# A nanobody against KhpA, edit by edit

The starting design was a nanobody (VHH) that had no well-defined way of sitting on its target, the bacterial RNA-binding protein KhpA, so none of its contacts could be assigned. All structures and binding effects described here were predicted by computer, and none was measured.

KhpA sequence: MRDLVAMMARGIVDRPDAVRVDIIEPGTDALLELSVDPDDLGHVIGRQGRTARALRQALGAAAAKQDRQAGLEIAD

Starting nanobody: QLQLVESGGGLVQAGGSLRLSCTASGSTGYMGWFRQGPGKEREFVAVIEVGDGYTYYVDSVKGRFTISRDNAKNTLYLQMNSLKSEDTAVYYCAAVEEDSRKPLYWGKGTRVTVSS

Structure prediction before any mutation:
Amino acid sequence: MRDLVAMMARGIVDRPDAVRVDIIEPGTDALLELSVDPDDLGHVIGRQGRTARALRQALGAAAAKQDRQAGLEIAD
Amino acid sequence: QLQLVESGGGLVQAGGSLRLSCTASGSTGYMGWFRQGPGKEREFVAVIEVGDGYTYYVDSVKGRFTISRDNAKNTLYLQMNSLKSEDTAVYYCAAVEEDSRKPLYWGKGTRVTVSS
């Protein structure tokens, strides 16, 4: 799950070396936090939040395959 | 250093199909396709988990695009069907090695142009 979010974020930002994905809450209801360079927040959120929604959908699908749920916080 | 070589881009009429390929020089954990259209932000298209074969698609391509991988050839494919003018973009292959702390590797891109 963490590697999936990191891959997707690094693919859309200008400063991929600043991308971090941390696990805030582990377990069956996991919470992950994505950190990017502040200048890249717009790329991660995307027009009308479309990119952030895609990130959350992909994370949710990966979690559901392992019988888990996972949320994503985008640090600002 | 992981190298990614893309191919398969070209000019196609709307409603047509193309198949993109990307060959990786080493082991990967995730592989995927991204695209950037003229004057647009880069966007996620599809990703595959190499080990389990799970696929994830952006909503705008679901039912039209299929990501797949030939493990023996270490080659990623994107089958693009029912192409629309809005699919016109440079398509980039991307990969992460199995270790979560490894950098993202990026192809040089292949151009897809969908004409009406």
């Amino acid at each position: 799950m963490r590697d999936l979010v990191a891959m997707m974020a690094r693919g859309i930002v200008d400063r991929p070396d600043a991308v971090r994905v941390d696990i805030i809450e582990p377990g069956t209801d996991a919470l992950l936090e994505l950190s990017v360079d502040p200048d890249d927040l717009g790329h991660v959120i995307g027009r009308q939040g479309r990119t952030a929604r895609a990130l959350r959908q992909a994370l949710g699908a990966a979690a559901a395959k392992q019988d888990r749920q996972a949320g994503l916080e985008i640090a600002d | 250093q992981l190298q990614l070589v893309e191919s398969g881009g070209g000019l196609v009429q709307a409603g047509g199909s193309l198949r993109l390929s990307c060959t990786a020089s080493g082991s990967t954990g995730y592989m995927g396709w991204f695209r950037q259209g003229p004057g647009k932000e880069r966007e996620f298209v599809a990703v595959i988990e190499v080990g389990d074969g799970y696929t994830y698609y952006v909503d705008s391509v679901k039912g039209r695009f299929t990501i797949s991988r030939d493990n023996a050839k270490n080659t990623l494919y994107l089958q693009m069907n029912s192409l629309k003018s809005e699919d016109t973009a440079v398509y980039y292959c991307a990969a992460v090695e199995e270790d979560s702390r490894k950098p993202l590797y990026w192809g040089k891109g292949t151009r897809v142009t969908v004409s009406s």

Residues are numbered sequentially along each chain, not by an antibody scheme. Each design was built from and compared with the template, meaning the best design up to that point.

## CDR1 and its partners across the binding face

The first design carried Y30T, at the end of the nanobody's CDR1, where Tyr30 had no assignable partner. It was predicted to bind more weakly, and its placement stayed uncertain. Threonine keeps a hydroxyl but gives up the ring, which may have offered useful surface.

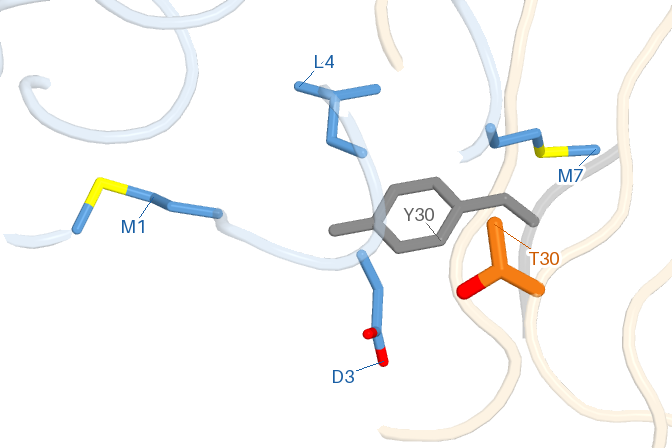
Y30T, with the old side chain in gray, the new one in orange, and target residues Met1, Asp3, Leu4 and Met7 in blue. Each close-up shows one of several predicted models, with close polar atoms joined by dashes; the text goes by what most predictions agree on, which may be fewer bonds.

The next design combined Y30K and nearby G32A with V96N and L104Y in CDR3, all at positions without known contacts. Computed binding went down. No clear interface emerged, and the cost could not be divided among the four edits.

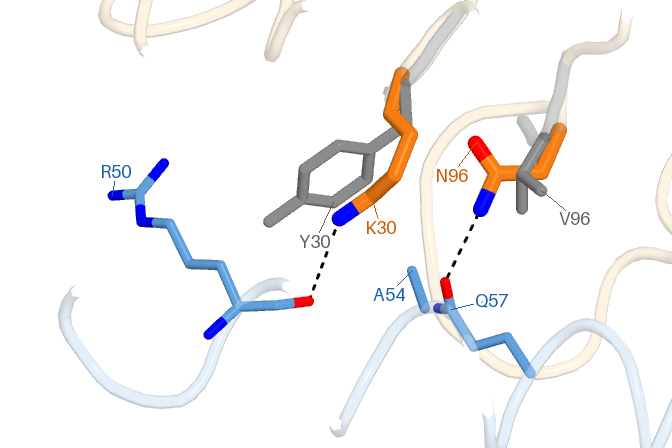
Y30K and V96N in superposed designs, with target Arg50, Ala54 and Gln57.

Y30G then came together with E98P, D99S and S100K, which took two acids out of CDR3 and added a base. This design was predicted to bind worse, again without settling on the target. Glycine loosens a backbone and proline restricts it, so loop shape could have mattered as much as charge.

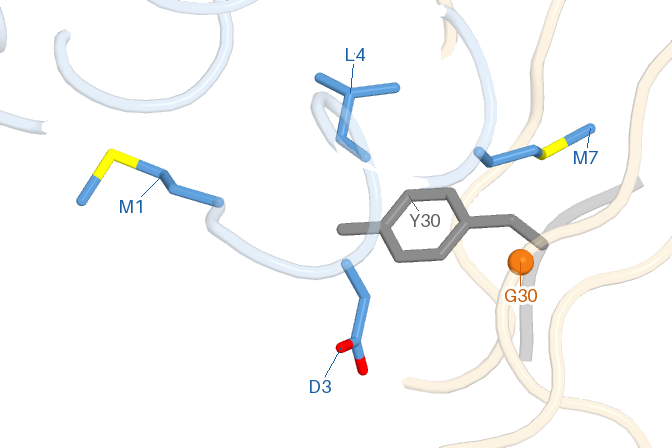
Y30G from the combined design, near target Met1, Asp3, Leu4 and Met7.

Y30F removed only the hydroxyl of the nanobody's Tyr30. Predicted binding weakened, and Phe30 could not be placed reliably. The ring alone apparently did not substitute for tyrosine, though no contact showed why.

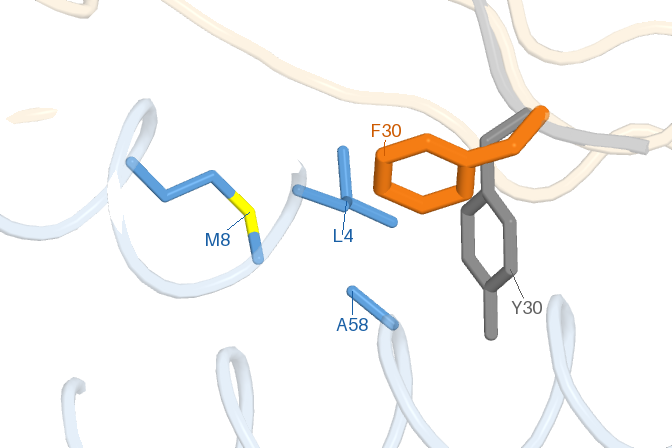
Y30F in superposed designs, with target Leu4, Met8 and Ala58.

Y30G on its own removed that whole side chain. Computed binding fell, with the orientation still unresolved. Together, the three single replacements suggested that the position benefited from both the ring and its hydroxyl.

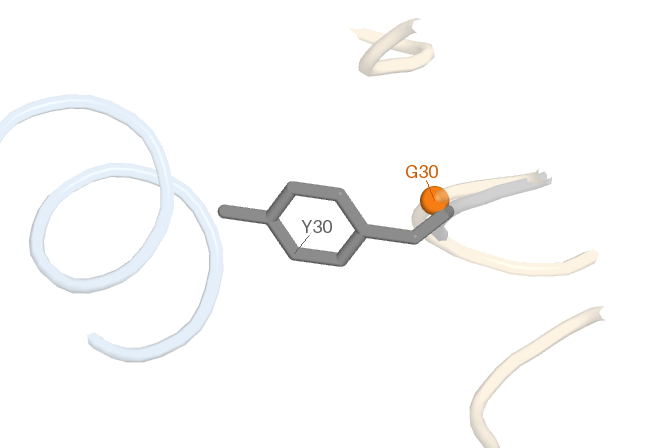
Y30G in superposed designs, with no target residue close enough to draw.

Another design joined Y30I to Y54D and Y56N in the CDR2 region and A94M at the base of CDR3, none of which had defined partners. It was predicted to bind more weakly and gave no dependable interface. Losing three tyrosines may have stripped away too much aromatic surface. The starting design remained the template.

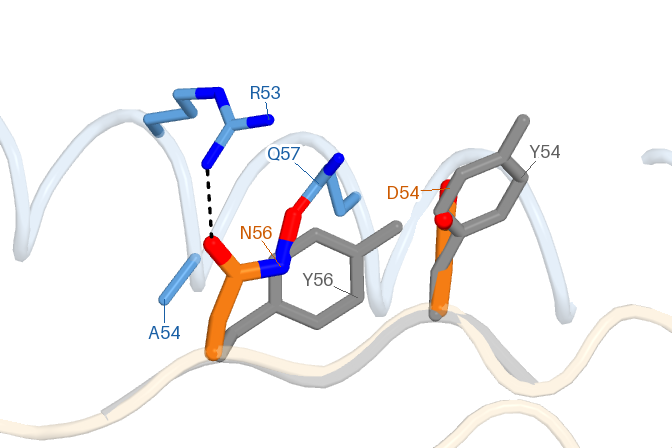
Y56N and Y54D in superposed designs, with target Arg53, Ala54 and Gln57.

## CDR3 and the foot of CDR2

S100R put a long, positive side chain in place of a CDR3 serine whose contacts were unknown. Computed binding was essentially unchanged, and the edit was not kept. Arg100 lay against target Asp3, but meeting that acid brought no evident net benefit.

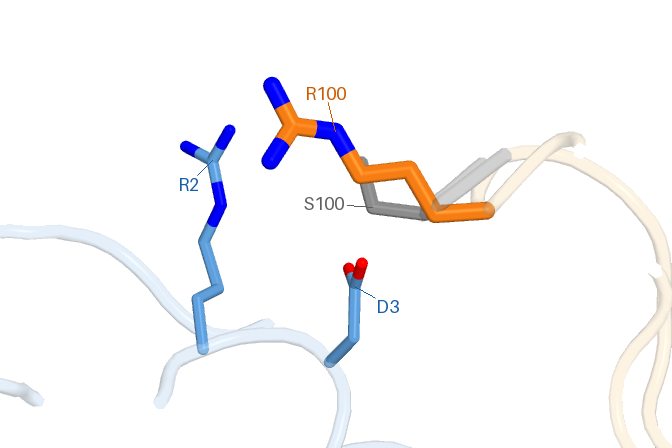
S100R beside target Arg2 and Asp3.

V47K introduced a charge at the foot of CDR2, where Val47 likewise had no established partner. The design was predicted to bind worse and had no trustworthy placement. Valine suits a β-strand and a nonpolar environment, so lysine may have been too long or too costly to bury.

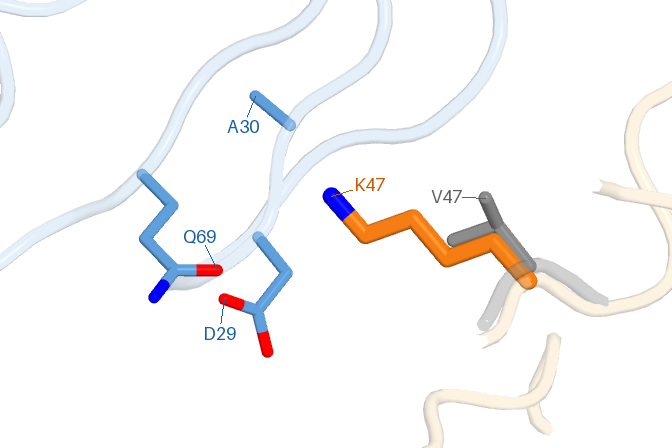
V47K in superposed designs, with target Asp29, Ala30 and Gln69.

V96Y exchanged a small residue early in CDR3, also without assigned contacts, for a large aromatic one. This design was predicted to bind more tightly and became the template. The nanobody now had a defined seat on the target's N-terminal helix. Tyr96 rested on target Met7 and hydrogen-bonded to that residue's backbone and to target Arg10. Its reach, with a nonpolar ring and a polar tip, probably helped fix the orientation.

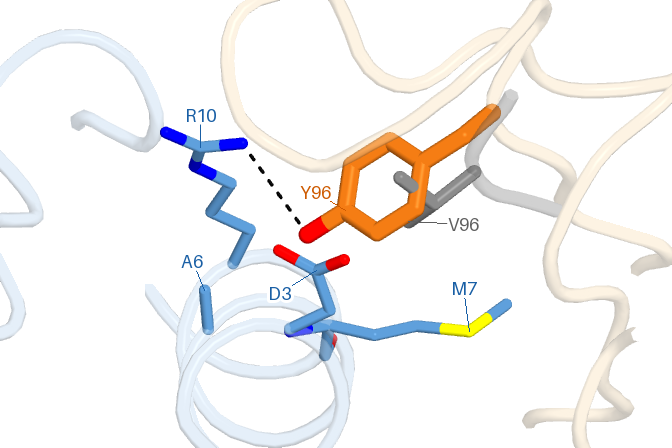
V96Y with target Asp3, Ala6, Met7 and Arg10.

## CDR1 and CDR2 against the target helices

Y30M, Y54R, Y56W and Y96F replaced four of the template's tyrosines together. Tyr30 had touched target Asp3 and Leu4, while Tyr96 held Met7 and Arg10. Tyr54 had reached Ala61 and Lys65 on a second target helix, and Tyr56 had bridged target Leu4 and that helix's Ala58, Ala61 and Ala62. Computed binding dropped sharply, and the defined placement was lost. Phe96 could not make the hydroxyl's hydrogen bonds, and Arg54 may have been repelled by target Lys65, but no single edit could be blamed.

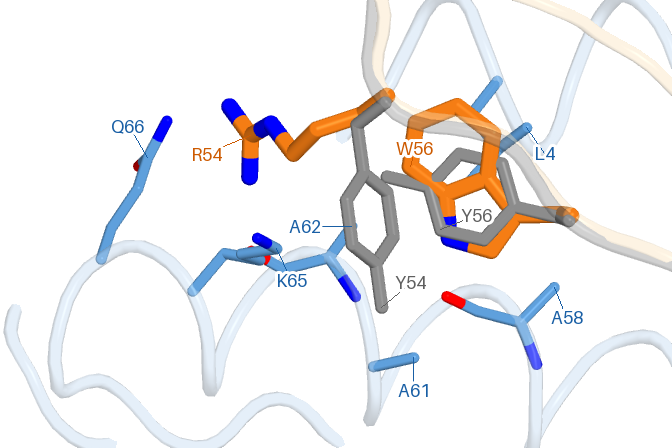
Y56W and Y54R in superposed designs, with target Leu4, Ala58, Ala61, Ala62 and Lys65.

V47Y enlarged a nanobody valine that sat against target Leu4 and Met7. The result was weaker predicted binding, with no reliable contacts for Tyr47. As with lysine earlier, the likely problem was a long side chain in a space suited to a compact, nonpolar one.

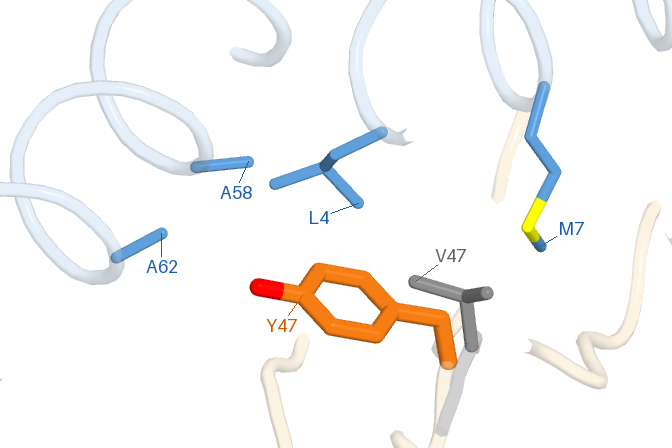
V47Y among target Leu4, Met7, Ala58 and Ala62.

Y30L, M31E and G32L rewrote the end of CDR1, accompanied by S100Y in CDR3. Tyr30 had covered target Asp3 and Leu4, while Met31 and Gly32 only grazed target Met7. Ser100 had hydrogen-bonded to target Asp3 through its side chain, and to Asp3 and Arg10 through its backbone. The design was predicted to bind far worse, and its position became uncertain. Position 31 usually points into the nanobody core and position 32 leaves little room, so disturbed packing may have compounded the loss of the tyrosine and serine.

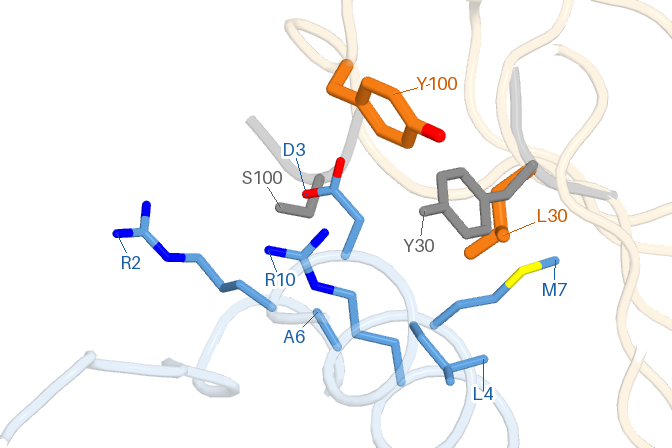
S100Y and Y30L in superposed designs, with target Asp3, Leu4, Met7 and Arg10.

Y56W alone widened the ring that lay across target Leu4, Ala58, Ala61 and Ala62. Computed binding rose greatly, and the template now carried both V96Y and Y56W. Trp56 met target Met8, Ala54 and Ala58, while the nanobody's framework residue Phe44 gained contacts with target Ile12, Thr51 and Ala54. Alanines leave a shallow, nonpolar surface on a helix, and the broad indole probably fitted it in a way that brought the framework closer. The same edit had been part of the four-tyrosine replacement, where its companions evidently masked any benefit.

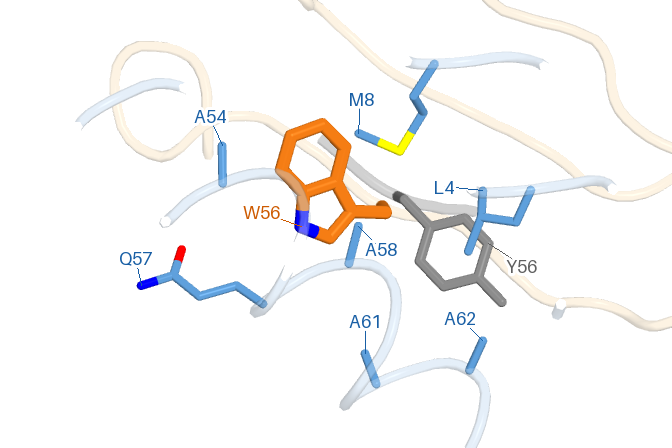
Y56W with target Leu4, Met8, Ala54, Ala58 and Ala61.

## CDR3 along the N-terminal helix

L104S placed a small polar residue late in CDR3, where Leu104 had leaned on target Met7 and Arg10. The design was predicted to bind much more weakly and no longer had a clear orientation. Leucine can cover both a methionine and the aliphatic stem of an arginine, and serine was probably too short and polar to do either.

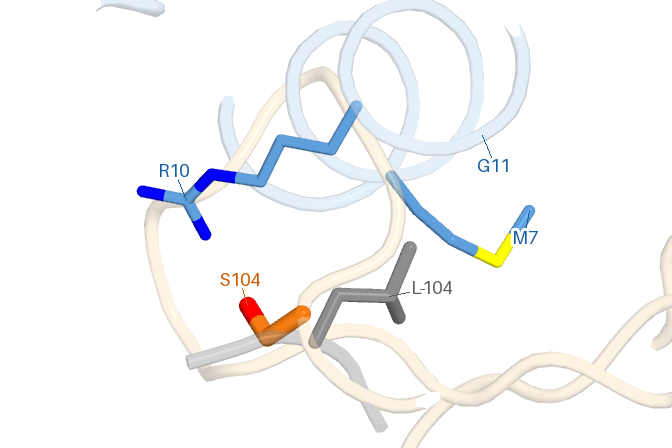
L104S in superposed designs, with target Met7, Arg10 and Gly11.

R101H changed a CDR3 arginine that made no persistent contact with the target. Computed binding went down steeply, so the template stayed as it was. His101 found no lasting partner either. Elsewhere, Tyr96 lost its hydrogen bonds to the backbone of target Asp3 and Met7, and the Ser100 backbone lost its bond to Asp3. The effect therefore seemed indirect, perhaps acting through the shape of the loop.

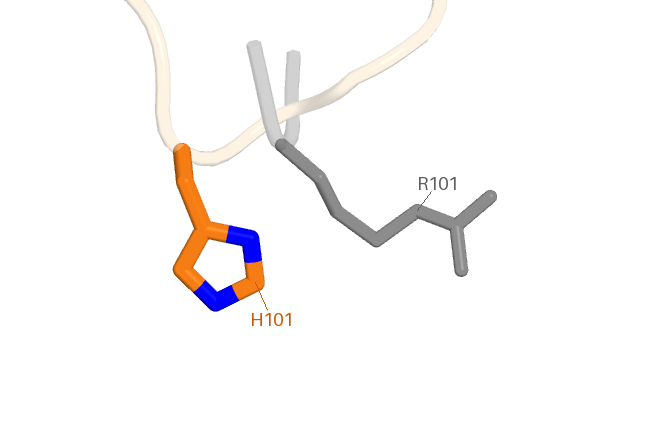
R101H in superposed designs, with no target residue within drawing distance.

Y96V, S100D, R101H and P103K altered CDR3 as a group. In the template, Tyr96 had engaged target Asp3, Met7 and Arg10, and Ser100 had bonded to Asp3 and Arg10, while Arg101 and Pro103 had no regular partners. This design was predicted to bind better, and all four edits were carried forward.

The restored Val96 touched target Met7, and neither Asp100 nor Lys103 held the target steadily. His101 now lay against target Asp3, hydrogen-bonded to it, and bonded through its backbone to target Arg10, much as Ser100 had. Nanobody Val47 shifted from target Met7 to Met8, while Phe34 and Glu41 let go of target Met8 and His43, respectively. Since R101H alone had lowered computed binding so much, the other edits probably let the loop present histidine differently, though their separate roles were not resolved.

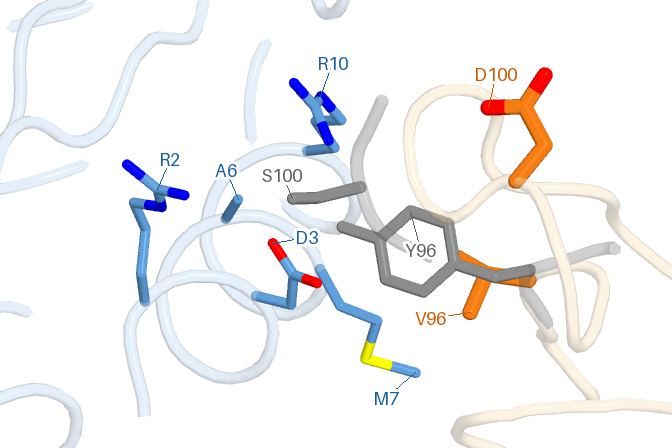
Y96V and S100D with target Arg2, Asp3, Ala6, Met7 and Arg10.

## Ring side chains across both helices

Y30L, Y54F, W56Y and H101R involved all three CDR regions. Tyr30 had touched target Asp3, Leu4 and Met7. Tyr54 had contacted target Leu4, Ala61, Ala62 and Lys65 and hydrogen-bonded to the backbone of Ala58. Trp56 had covered target Met8, Ala54 and Ala58, and His101 had held target Asp3 and Arg10. Computed binding went down, and the edits were not kept.

Leu30 retained the tyrosine's partners, as did Phe54 apart from the hydrogen bond to Ala58. Arg101 formed a salt bridge with target Asp3 but lacked the backbone bond to Arg10. Tyr56 moved onto target Gln57, Ala58 and Ala61, hydrogen-bonding to Gln57. Nanobody Glu41 gained a hydrogen bond to target His43 and Val47 picked up target Leu4 and Met7, but Phe44 lost target Ile12, Thr51 and Ala54. That loss mirrored the gain seen with Y56W, making W56Y a plausible contributor, though it was not isolated here.

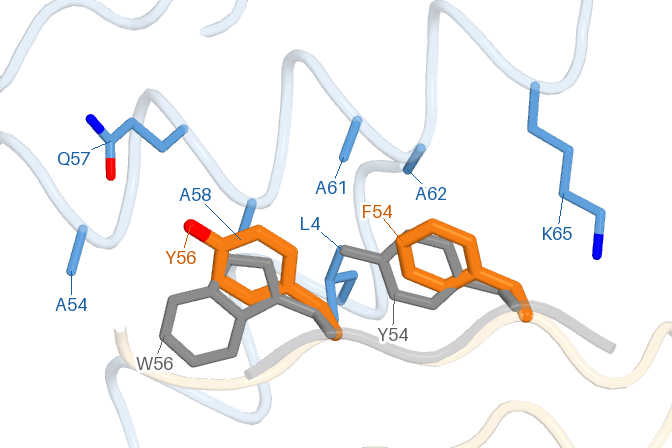
Y54F and W56Y with target Leu4, Ala54, Gln57, Ala58, Ala61 and Lys65.

## The interface as a whole

The best design was the one that brought in Y96V, S100D, R101H and P103K together. It differed from the start by Y56W, S100D, R101H and P103K, had a confidently modelled interface, and was predicted to bind far more tightly.

Its sequence: QLQLVESGGGLVQAGGSLRLSCTASGSTGYMGWFRQGPGKEREFVAVIEVGDGYTWYVDSVKGRFTISRDNAKNTLYLQMNSLKSEDTAVYYCAAVEEDDHKKLYWGKGTRVTVSS

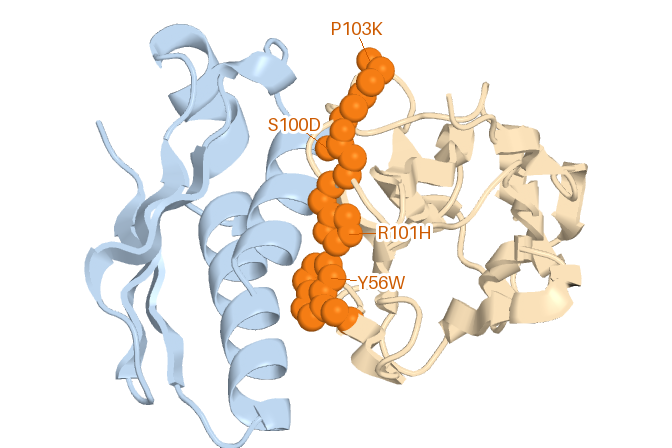
The whole final complex, with KhpA in pale blue, the nanobody in pale orange, and side chains that differ from the start as orange spheres.

The predictions favored a binder that covered the nonpolar faces of two KhpA helices with aromatic and aliphatic side chains. The strongest single-edit gain came from tryptophan at binder position 56, over target Met8, Ala54 and Ala58. Beside it, Phe44 spanned target Met8, Ile12, Thr51, Ala54 and Leu55, and Tyr54 combined ring packing with a hydrogen bond to the target backbone.

Along the N-terminal helix, the predictions favored tyrosine at binder position 30, a compact valine at 47 and leucine at 104. Nanobody Phe34, Arg42 and Trp106 gathered around target Gly11, although they were never varied. Target Asp3 and Arg10 were best served by hydrogen bonds from CDR3, supplied either by Tyr96 and Ser100 or, in the best design, by His101 and the backbone of Lys102.

The changes to avoid, on these predictions, were long or charged side chains at 47, a small polar one at 104, and replacing several interface aromatics at once. CDR3 residues were best judged together, since histidine at 101 was disfavored alone yet belonged to the most favored loop.